The target is the Na+-translocating membrane potential-generating system MpsC domain-containing protein from unclassified Candidatus Epulonipiscium, possibly just one domain of it.

Target sequence: MKREIKKVAKMVDEITTFFLEFQAQEVKVNIFTYKDRIVITASAKKLKKSEKAVRRLKQYLSYPRAHEMEEYYWALTGESECEEGLAIVGTMVDEASIDYDDEHIDIHLTRLIGKR

Starting minibinder: GLSGPELLEMYARTMPPEKSAALFKIFSPHWPLKDVERVAAMMEKRNERLAAEAKTKEDKLNAEEALEMVRETLEEERANPEGERARQ

This is the structural model for those sequences.
């Protein structure tokens, strides 16, 4: 329970850091907790180098969730800061979509809570 | 199970190049230098191939930036005698 909360908080941290490093003038993050999943949405406005930001988001978030990589990260230093941490977020989410235009980048991330 | 270097090698074969390079930067400080060098060599070869085979300028740029990140990370790890902290 507390570990899951820390993982969600870390994802928000890395998302926020990513957008602020691209000098977004406004960043919004929403967290929706459901019984079987967590949904994180984020939007950013007026980024510098928005084309590069979108390209990086596509790279980091388009690959399927990697459970073993996620567990390796958390066993290692799950609470430490890292500059490219959005790549870790990408290993922790099951679905990701990115919508953008000249003024906005919006992402929608879903992390399923598995029935095992 | 797989060690960290082995795990990244497995995923990096199909992962987008910028993502694998970022994960390499995140994890390599925790590895023995020999493992860092081995994974870097694999990623360099892969990214060189991806850049050569790229069908779009975006794919080529992604591969080239990933290659630079891998090389930069390797240089940092070779120059960093703090391998003791990375062992843990």
């Amino acid at each position: 329970m507390k570990r899951e909360i820390k993982k969600v908080a870390k994802m928000v941290d890395e998302i926020t850091t990513f957008f602020l490093e691209f000098q977004a003038q406004e960043v919004k993050v929403n967290i929706f907790t459901y019984k079987d999943r967590i949904v994180i949405t984020a939007s950013a406005k007026k980024l510098k180098k928005s084309e590069k930001a979108v390209r990086r988001l596509k790279q980091y978030l388009s690959y399927p969730r990697a459970h073993e990589m996620e567990e390796y990260y958390w066993a290692l230093t799950g609470e430490s800061e890292c500059e490219e941490g959005l790549a870790i977020v990408g290993t922790m989410v099951d679905e990701a979509s990115i919508d953008y235009d000249d003024e906005h980048i919006d992402i929608h991330l879903t992390r399923l809570i598995g029935k095992r | 199970g797989l060690s960290g270097p082995e795990l990244l090698e497995m995923y990096a074969r199909t992962m987008p190049p910028e993502k694998s390079a970022a994960l390499f930067k995140i994890f390599s400080p925790h590895w023995p230098l020999k493992d860092v060098e081995r994974v870097a060599a694999m990623m360099e070869k892969r990214n060189e191939r991806l850049a050569a085979e790229a069908k779009t300028k975006e794919d080529k740029l992604n591969a080239e930036e990933a290659l630079e990140m891998v090389r930069e990370t390797l240089e940092e790890e070779r120059a960093n005698p703090e391998g003791e902290r990375a062992r843990q």

Every structure and binding effect described here is a computer prediction, not a measurement.

p.Pro17Ala + p.Gly83Arg: predicted binding improves over the starting design. Pro17, in the binder's second helix, only grazes target Gln59, whereas Ala17 hydrogen-bonds to it through the backbone. Replacing proline frees a backbone NH, which could explain the new bond. Binder position 83, in the fifth helix, has no lasting target contact before or after, although its contribution cannot be separated out. Both mutations are kept, and this mutant becomes the incumbent.

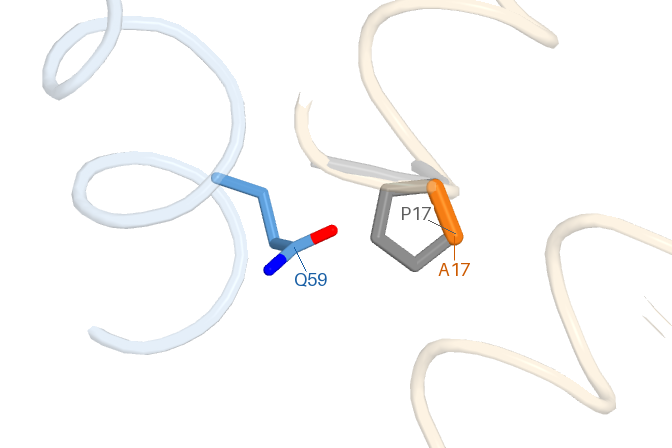
p.Pro17Ala beside target Gln59, with the old side chain gray, the new one orange and the target in blue. Each close-up shows one of several predicted models, with close polar atoms joined by dashes; some don't hold up in repeat predictions, and the text doesn't count them.

For the binder carrying p.Leu7Asn + p.Asn62Thr, the modelled association is disfavored relative to the incumbent. Leu7, in the first helix, rests against target Glu68, Met69 and Tyr72, while polar Asn7 only brushes that methionine. In the fourth helix, Thr62 still touches target Arg55 and Gln59 but lacks the hydrogen bond Asn62 makes to the arginine. Either loss could matter, and neither mutation is kept.

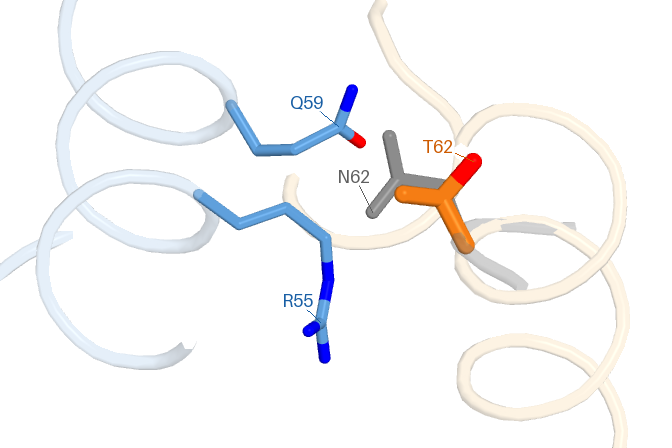
p.Asn62Thr with target Arg55 and Gln59.

For p.Leu61Phe + p.Met69Leu, the predicted effect on binding is strongly unfavorable. Both sites lie in the binder's fourth helix. Phe61 meets target Arg55 as leucine does, but Leu69 nearly loses the contact that the binder's Met69 makes with target Glu84. Binder Lys25 gains a salt bridge to Glu84, while binder Glu58 loses its contact with Arg55 and binder Glu65 its salt bridge there. The altered side-chain shapes may unsettle this helix, and the incumbent stays.

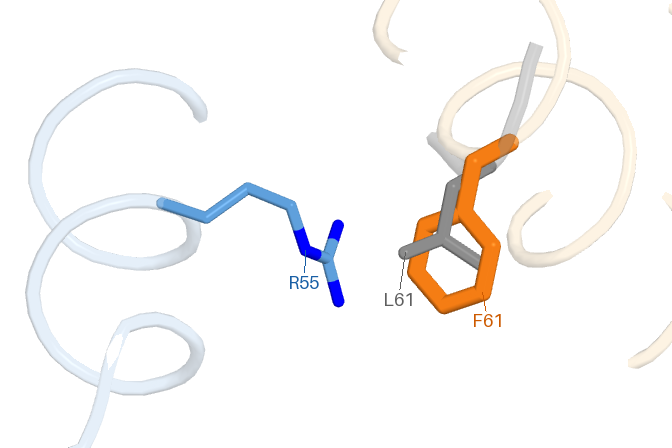
p.Leu61Phe next to target Arg55.

With p.Glu58Lys + p.Leu61Asp, the binder is expected to grip the target worse. Both original side chains lie against target Arg55, and neither replacement keeps a steady target contact. Lysine brings a like charge toward the arginine, and aspartate gives up leucine's nonpolar surface. Binder Ala17 also loses its bond to target Gln59, suggesting that the disturbance spreads. The pair is dropped.

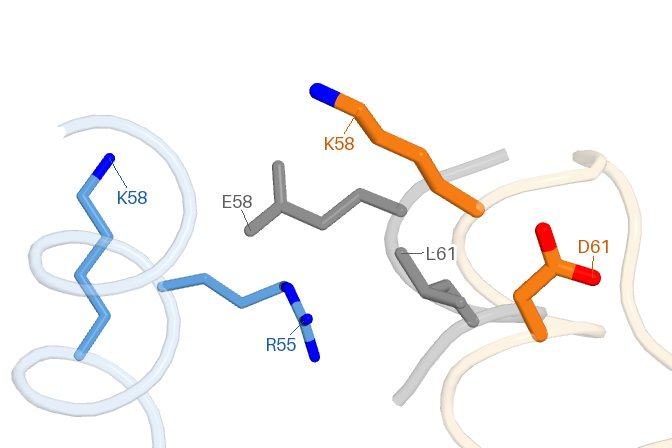
p.Glu58Lys + p.Leu61Asp with target Arg55 and Lys58.

The model suggests that p.Pro16Tyr greatly hinders recognition of the target. Pro16, in the loop between the binder's first two helices, nestles against target Gln59 and Tyr63, but tyrosine keeps only Gln59. Binder Tyr11, Thr14 and Met15 also lose contacts with Tyr63, and new hydrogen bonds to target Ser62 and Gln59 do not make up for it. Proline's compact, rigid ring probably shapes the loop to fit around Tyr63, and it is retained.

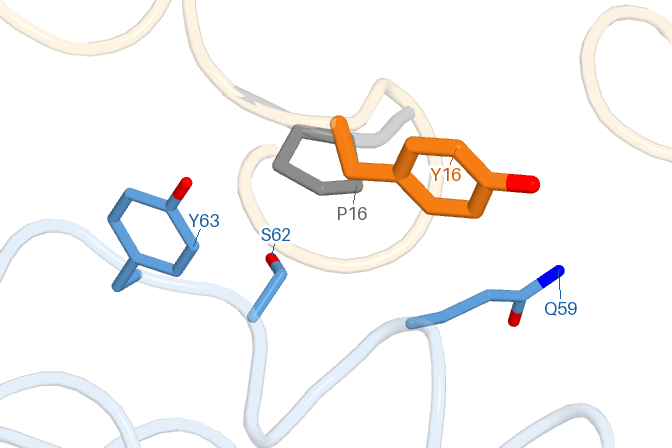
p.Pro16Tyr among target Gln59, Ser62 and Tyr63.

p.Glu18Asp: computed binding deteriorates versus the incumbent. Glu18, in the second helix, forms salt bridges with target Arg55 and Arg56. Aspartate, one carbon shorter, reaches neither, though it stays bonded to target Gln59. Neighboring binder Ala17 loses its own bond to Gln59. A short, charged side chain may sit poorly here and disturb the start of the helix, which need not mean that the salt bridges are essential. The incumbent is unchanged.

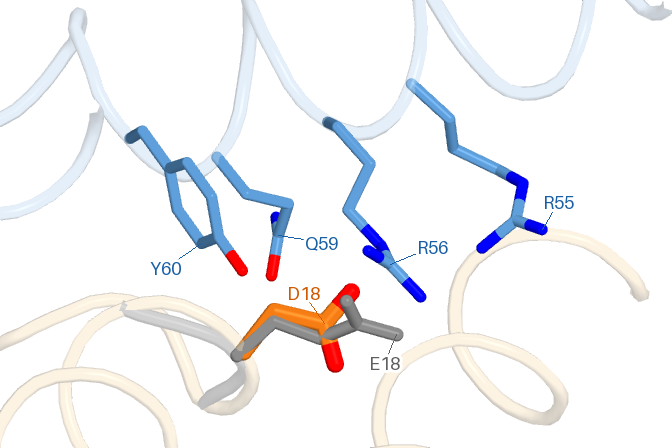
p.Glu18Asp with target Arg55, Arg56, Gln59 and Tyr60.

The binder carrying p.Leu7Lys + p.Phe27Tyr is predicted to associate less favorably than the incumbent. Lys7 touches target Glu68 but gives up target Met69 and Tyr72. In the second helix, Phe27 sits in a largely hydrophobic pocket of target Met69, Tyr72, Tyr73, Leu76 and Ile88. Tyrosine adds a hydrogen bond to the backbone of that methionine but loses Ile88. Both mutations trade nonpolar contact for polarity, a plausible cost on this surface, and both are discarded.

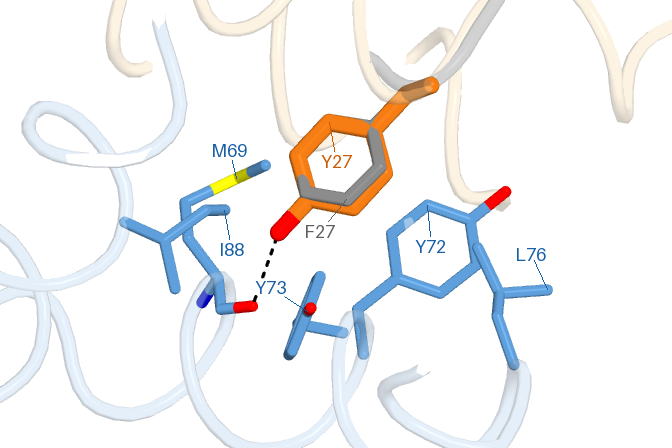
p.Phe27Tyr amid target Met69, Tyr72, Tyr73, Leu76 and Ile88.

For p.Pro16Arg + p.Asn62Trp, the computed verdict on binding is unfavorable. Arg16 contacts target Gln59 and Ser62 but leaves Tyr63, and binder Tyr11 and Thr14 again lose contacts with that ring. Bulky Trp62 still touches target Arg55, without asparagine's hydrogen bond or its contact with Gln59. The loop behaves much as it does with Tyr16, although either mutation could be responsible here. Neither is adopted.

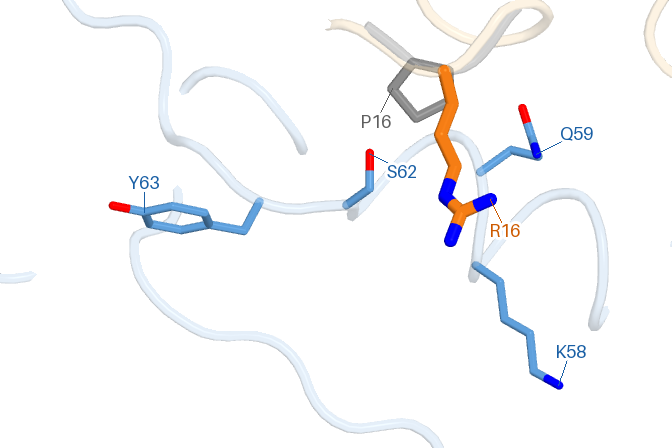
p.Pro16Arg near target Lys58, Gln59, Ser62 and Tyr63.

With p.Lys19His, the binder is predicted to grip the target better. Lys19, in the second helix, lies along target Tyr60, Tyr63 and Gly90 and hydrogen-bonds to the Tyr60 backbone. Histidine keeps Tyr60 and Gly90, leaves Tyr63, and settles against target Ala87, bonding to its backbone. A compact ring that can hydrogen-bond seems to suit this niche better than a long, charged chain. The gain comes even though binder Glu18 loses its bridge to target Arg55 and binder Leu23 loses target Ile88. This mutant is the new incumbent.

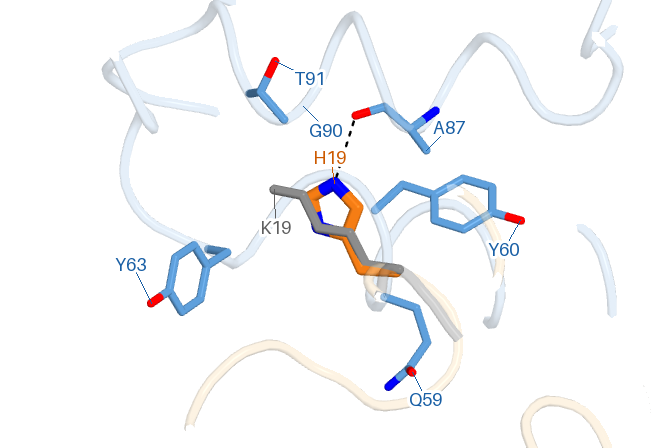
p.Lys19His with target Gln59, Tyr60, Tyr63, Ala87, Gly90 and Thr91.

The model suggests that p.Leu7Ile makes little difference to recognition of the target. Isoleucine covers target Glu68, Met69 and Tyr72 just as leucine does. Set beside the asparagine and lysine mutants, this hints that hydrophobic bulk matters more here than the exact branching. The incumbent keeps Leu7.

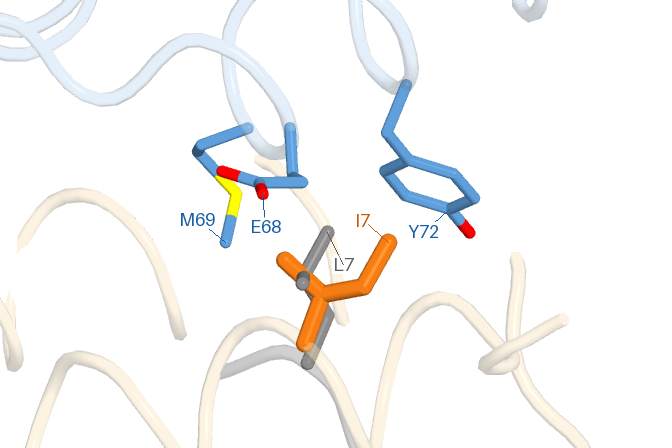
p.Leu7Ile against target Glu68, Met69 and Tyr72.

p.Glu48Ile: predicted binding holds steady versus the incumbent. This position in the binder's third helix makes no sustained target contact with either side chain, which is probably why swapping a charge for a hydrophobic group matters so little. The mutation is not carried forward.

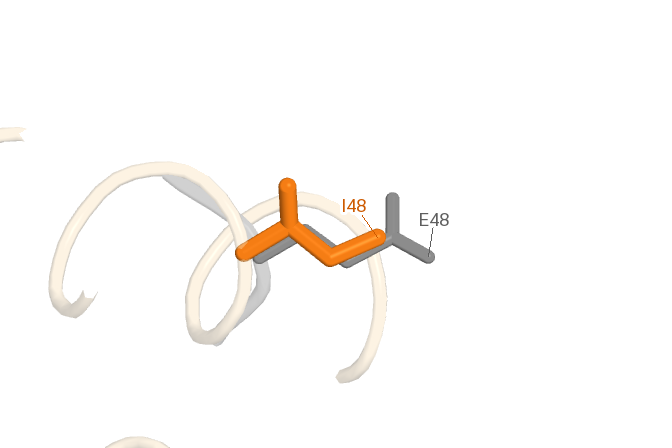
p.Glu48Ile, with no target residue close enough to be drawn.

For the binder carrying p.Leu8Arg, the modelled association is heavily disfavored relative to the incumbent. Leu8, in the first helix, leans on target Met69. The mutant yields no reliable bound arrangement, so its contacts cannot be read. A long, charged side chain might be incompatible with this nonpolar spot, or might disturb the binder's own core. Leu8 stays.

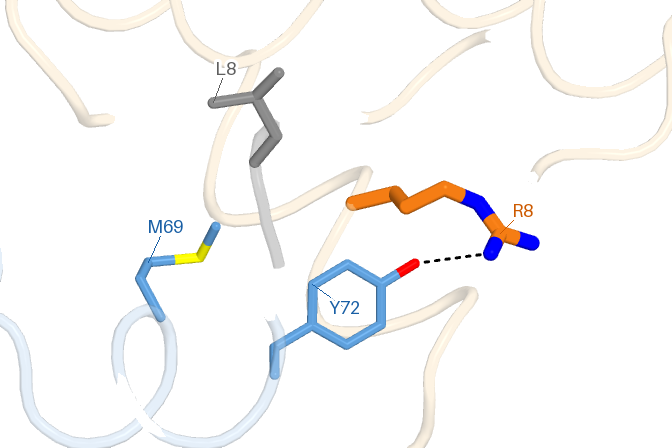
p.Leu8Arg near target Met69 and Tyr72.

The predicted effect of p.His19Ile + p.Glu65Arg on binding is very unfavorable. Ile19 touches target Gln59 and Tyr60 but loses Ala87 and Gly90, and its side chain cannot hydrogen-bond. In the fourth helix, Glu65 forms salt bridges with target Arg55 and Arg56, whereas Arg65 places a positive charge close to Arg55. A poorly filled niche and charge repulsion could each contribute, and the pair is rejected.

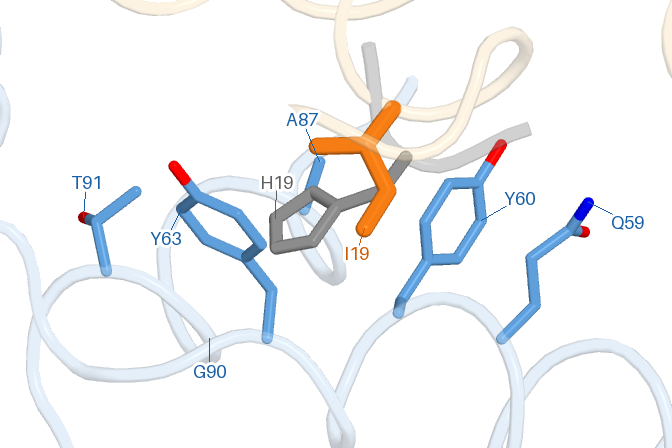
p.His19Ile with target Gln59, Tyr60, Tyr63, Ala87, Gly90 and Thr91.

With p.Leu23Ile + p.Leu61Glu, the binder is expected to hold the target less well. In the second helix, Ile23 keeps target Ala87 and exchanges Thr91 for Ile88. Glu61 turns leucine's contact with target Arg55 into a salt bridge. These changes look harmless locally, but binder Pro16 and Ala17 lose contacts with target Gln59, and binder Glu18 fits less closely against target Arg56. The contacts do not reveal which mutation is responsible, and the incumbent stands.

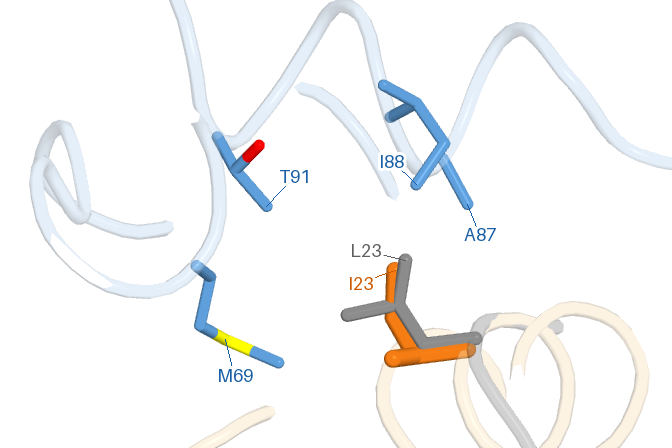
p.Leu23Ile among target Met69, Ala87, Ile88 and Thr91.

The model suggests that p.Leu7Ile + p.His19Arg severely hinders recognition of the target. Ile7 loses target Tyr72 this time, but since it is neutral alone, Arg19 is the likelier cause. The arginine hydrogen-bonds to the backbone of target Tyr60, Tyr63 and Gly90, yet abandons Ala87, while binder Tyr11 loses its seat on target Tyr63 and Met69. The long side chain may gain its bonds at the expense of the surrounding fit. Neither mutation is kept.

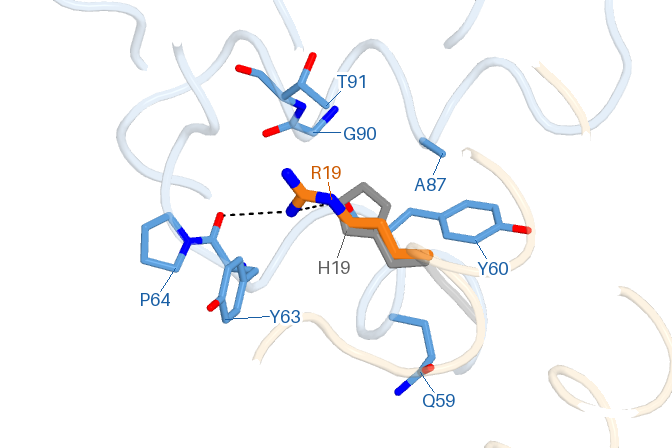
p.His19Arg with target Gln59, Tyr60, Tyr63, Pro64, Ala87, Gly90 and Thr91.

p.Leu23Lys + p.Lys25Ser: computed binding deteriorates sharply versus the incumbent. In the incumbent's second helix, Leu23 lies against target Ala87 and Thr91, and Lys25 forms a salt bridge with target Glu83. No trustworthy complex emerges for the mutant. Burying a charge at position 23 would be costly, and serine cannot replace the salt bridge, but both explanations rest on the old contacts alone. The pair is set aside.

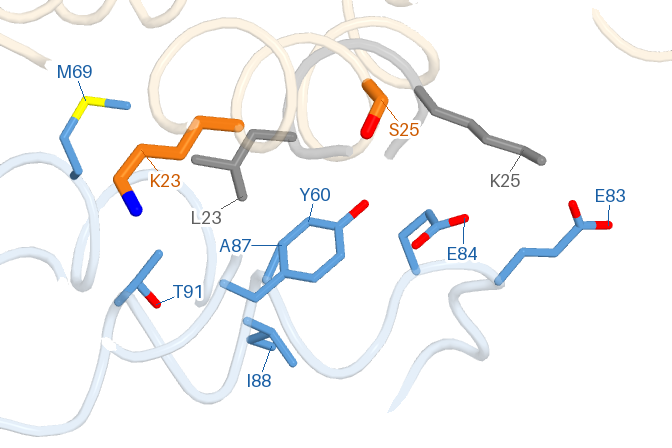
p.Leu23Lys + p.Lys25Ser with target Tyr60, Met69, Glu83, Glu84, Ala87, Ile88 and Thr91.

For the binder carrying p.Pro16Ala + p.Glu58Arg, the predicted association is less favorable than the incumbent's. Ala16 loses target Tyr63 and scarcely reaches Gln59, and binder Ala17 loses its bond to Gln59, so small size alone does not seem to reproduce proline's fit. Arg58 still touches target Arg55, but now with a like charge. Both changes could hurt, and the incumbent remains.

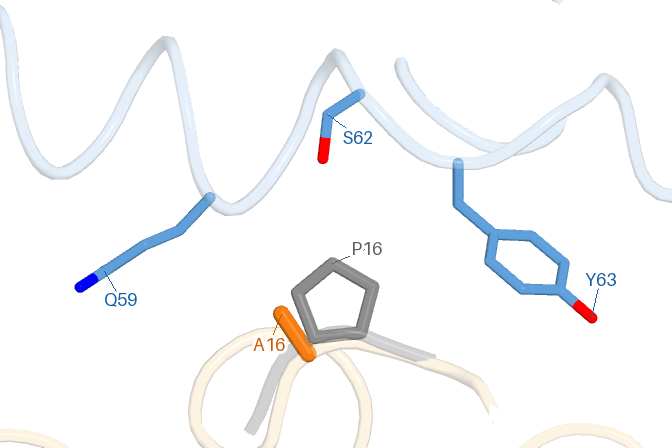
p.Pro16Ala beside target Gln59, Ser62 and Tyr63.

For p.Glu18Leu + p.Glu58Ser, the computed effect on binding is favorable. Leu18 keeps its contact and backbone hydrogen bond with target Gln59 but gives up the salt bridge to Arg56. Ser58 only skims target Arg55, and the binder's Met69 picks up a contact with target Glu84. The contacts do not readily explain the gain, and neither mutation can claim it alone. Leucine favors helices more than aspartate does, and unlike the Asp18 mutant, this one preserves the bond from binder Ala17 to Gln59, so local geometry may matter more than charge. Both mutations are kept.

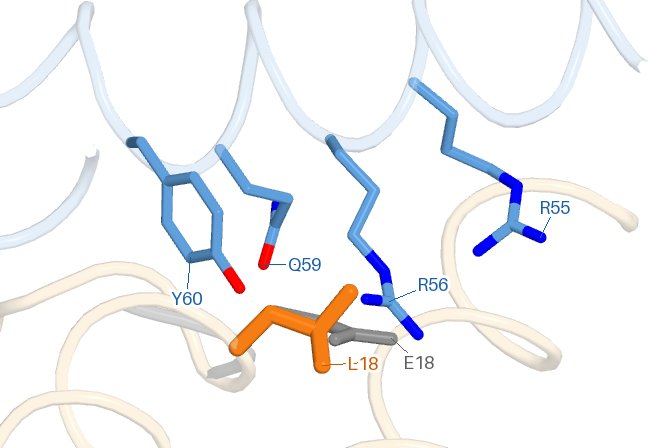
p.Glu18Leu with target Arg55, Arg56, Gln59 and Tyr60.

This last mutant is the best design overall. It carries p.Pro17Ala + p.Glu18Leu + p.Lys19His + p.Glu58Ser + p.Gly83Arg, has a confidently modelled interface, and is predicted to bind far better than the starting design.

Final sequence: GLSGPELLEMYARTMPALHSAALFKIFSPHWPLKDVERVAAMMEKRNERLAAEAKTKSDKLNAEEALEMVRETLEEERANPERERARQ

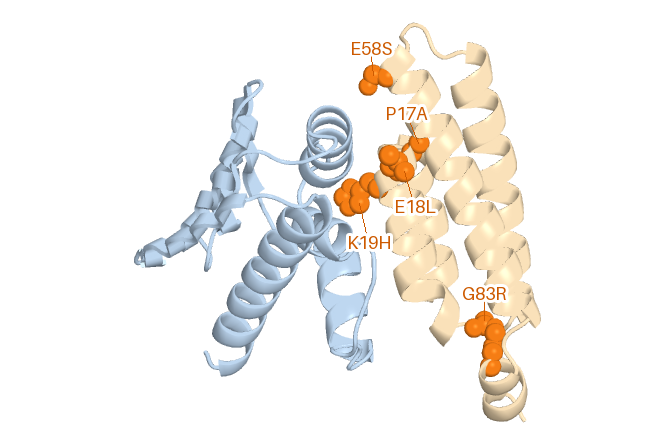
The final complex, with the target pale blue, the binder pale orange and the side chains that differ from the start as orange spheres.

The predictions favor a binder that covers the target's hydrophobic patch around Met69 and Tyr72 with nonpolar side chains: leucine or isoleucine at binder position 7, leucine at 8 and phenylalanine at 27. Nearby, binder Leu23 rests on target Ala87 and Thr91. Around target Gln59 and Tyr63, they favor proline at binder position 16, followed by the backbone hydrogen bonds of Ala17 and Leu18. Histidine is the preferred residue tried at position 19, where it bonds to the backbone of target Tyr60 and Ala87.

At the charged edges, the favored design keeps binder Leu61, Asn62 and Glu65 against target Arg55, with Glu65 also reaching Arg56, and binder Lys25 against target Glu83. Evidence for these comes only from paired mutations. The predictions argue against polar or charged substitutions on the hydrophobic patch, positive charges facing Arg55, aspartate at position 18 and replacing Pro16. An added salt bridge or hydrogen bond is no assurance of better predicted binding, particularly when the fit around target Gln59 and Tyr63 suffers.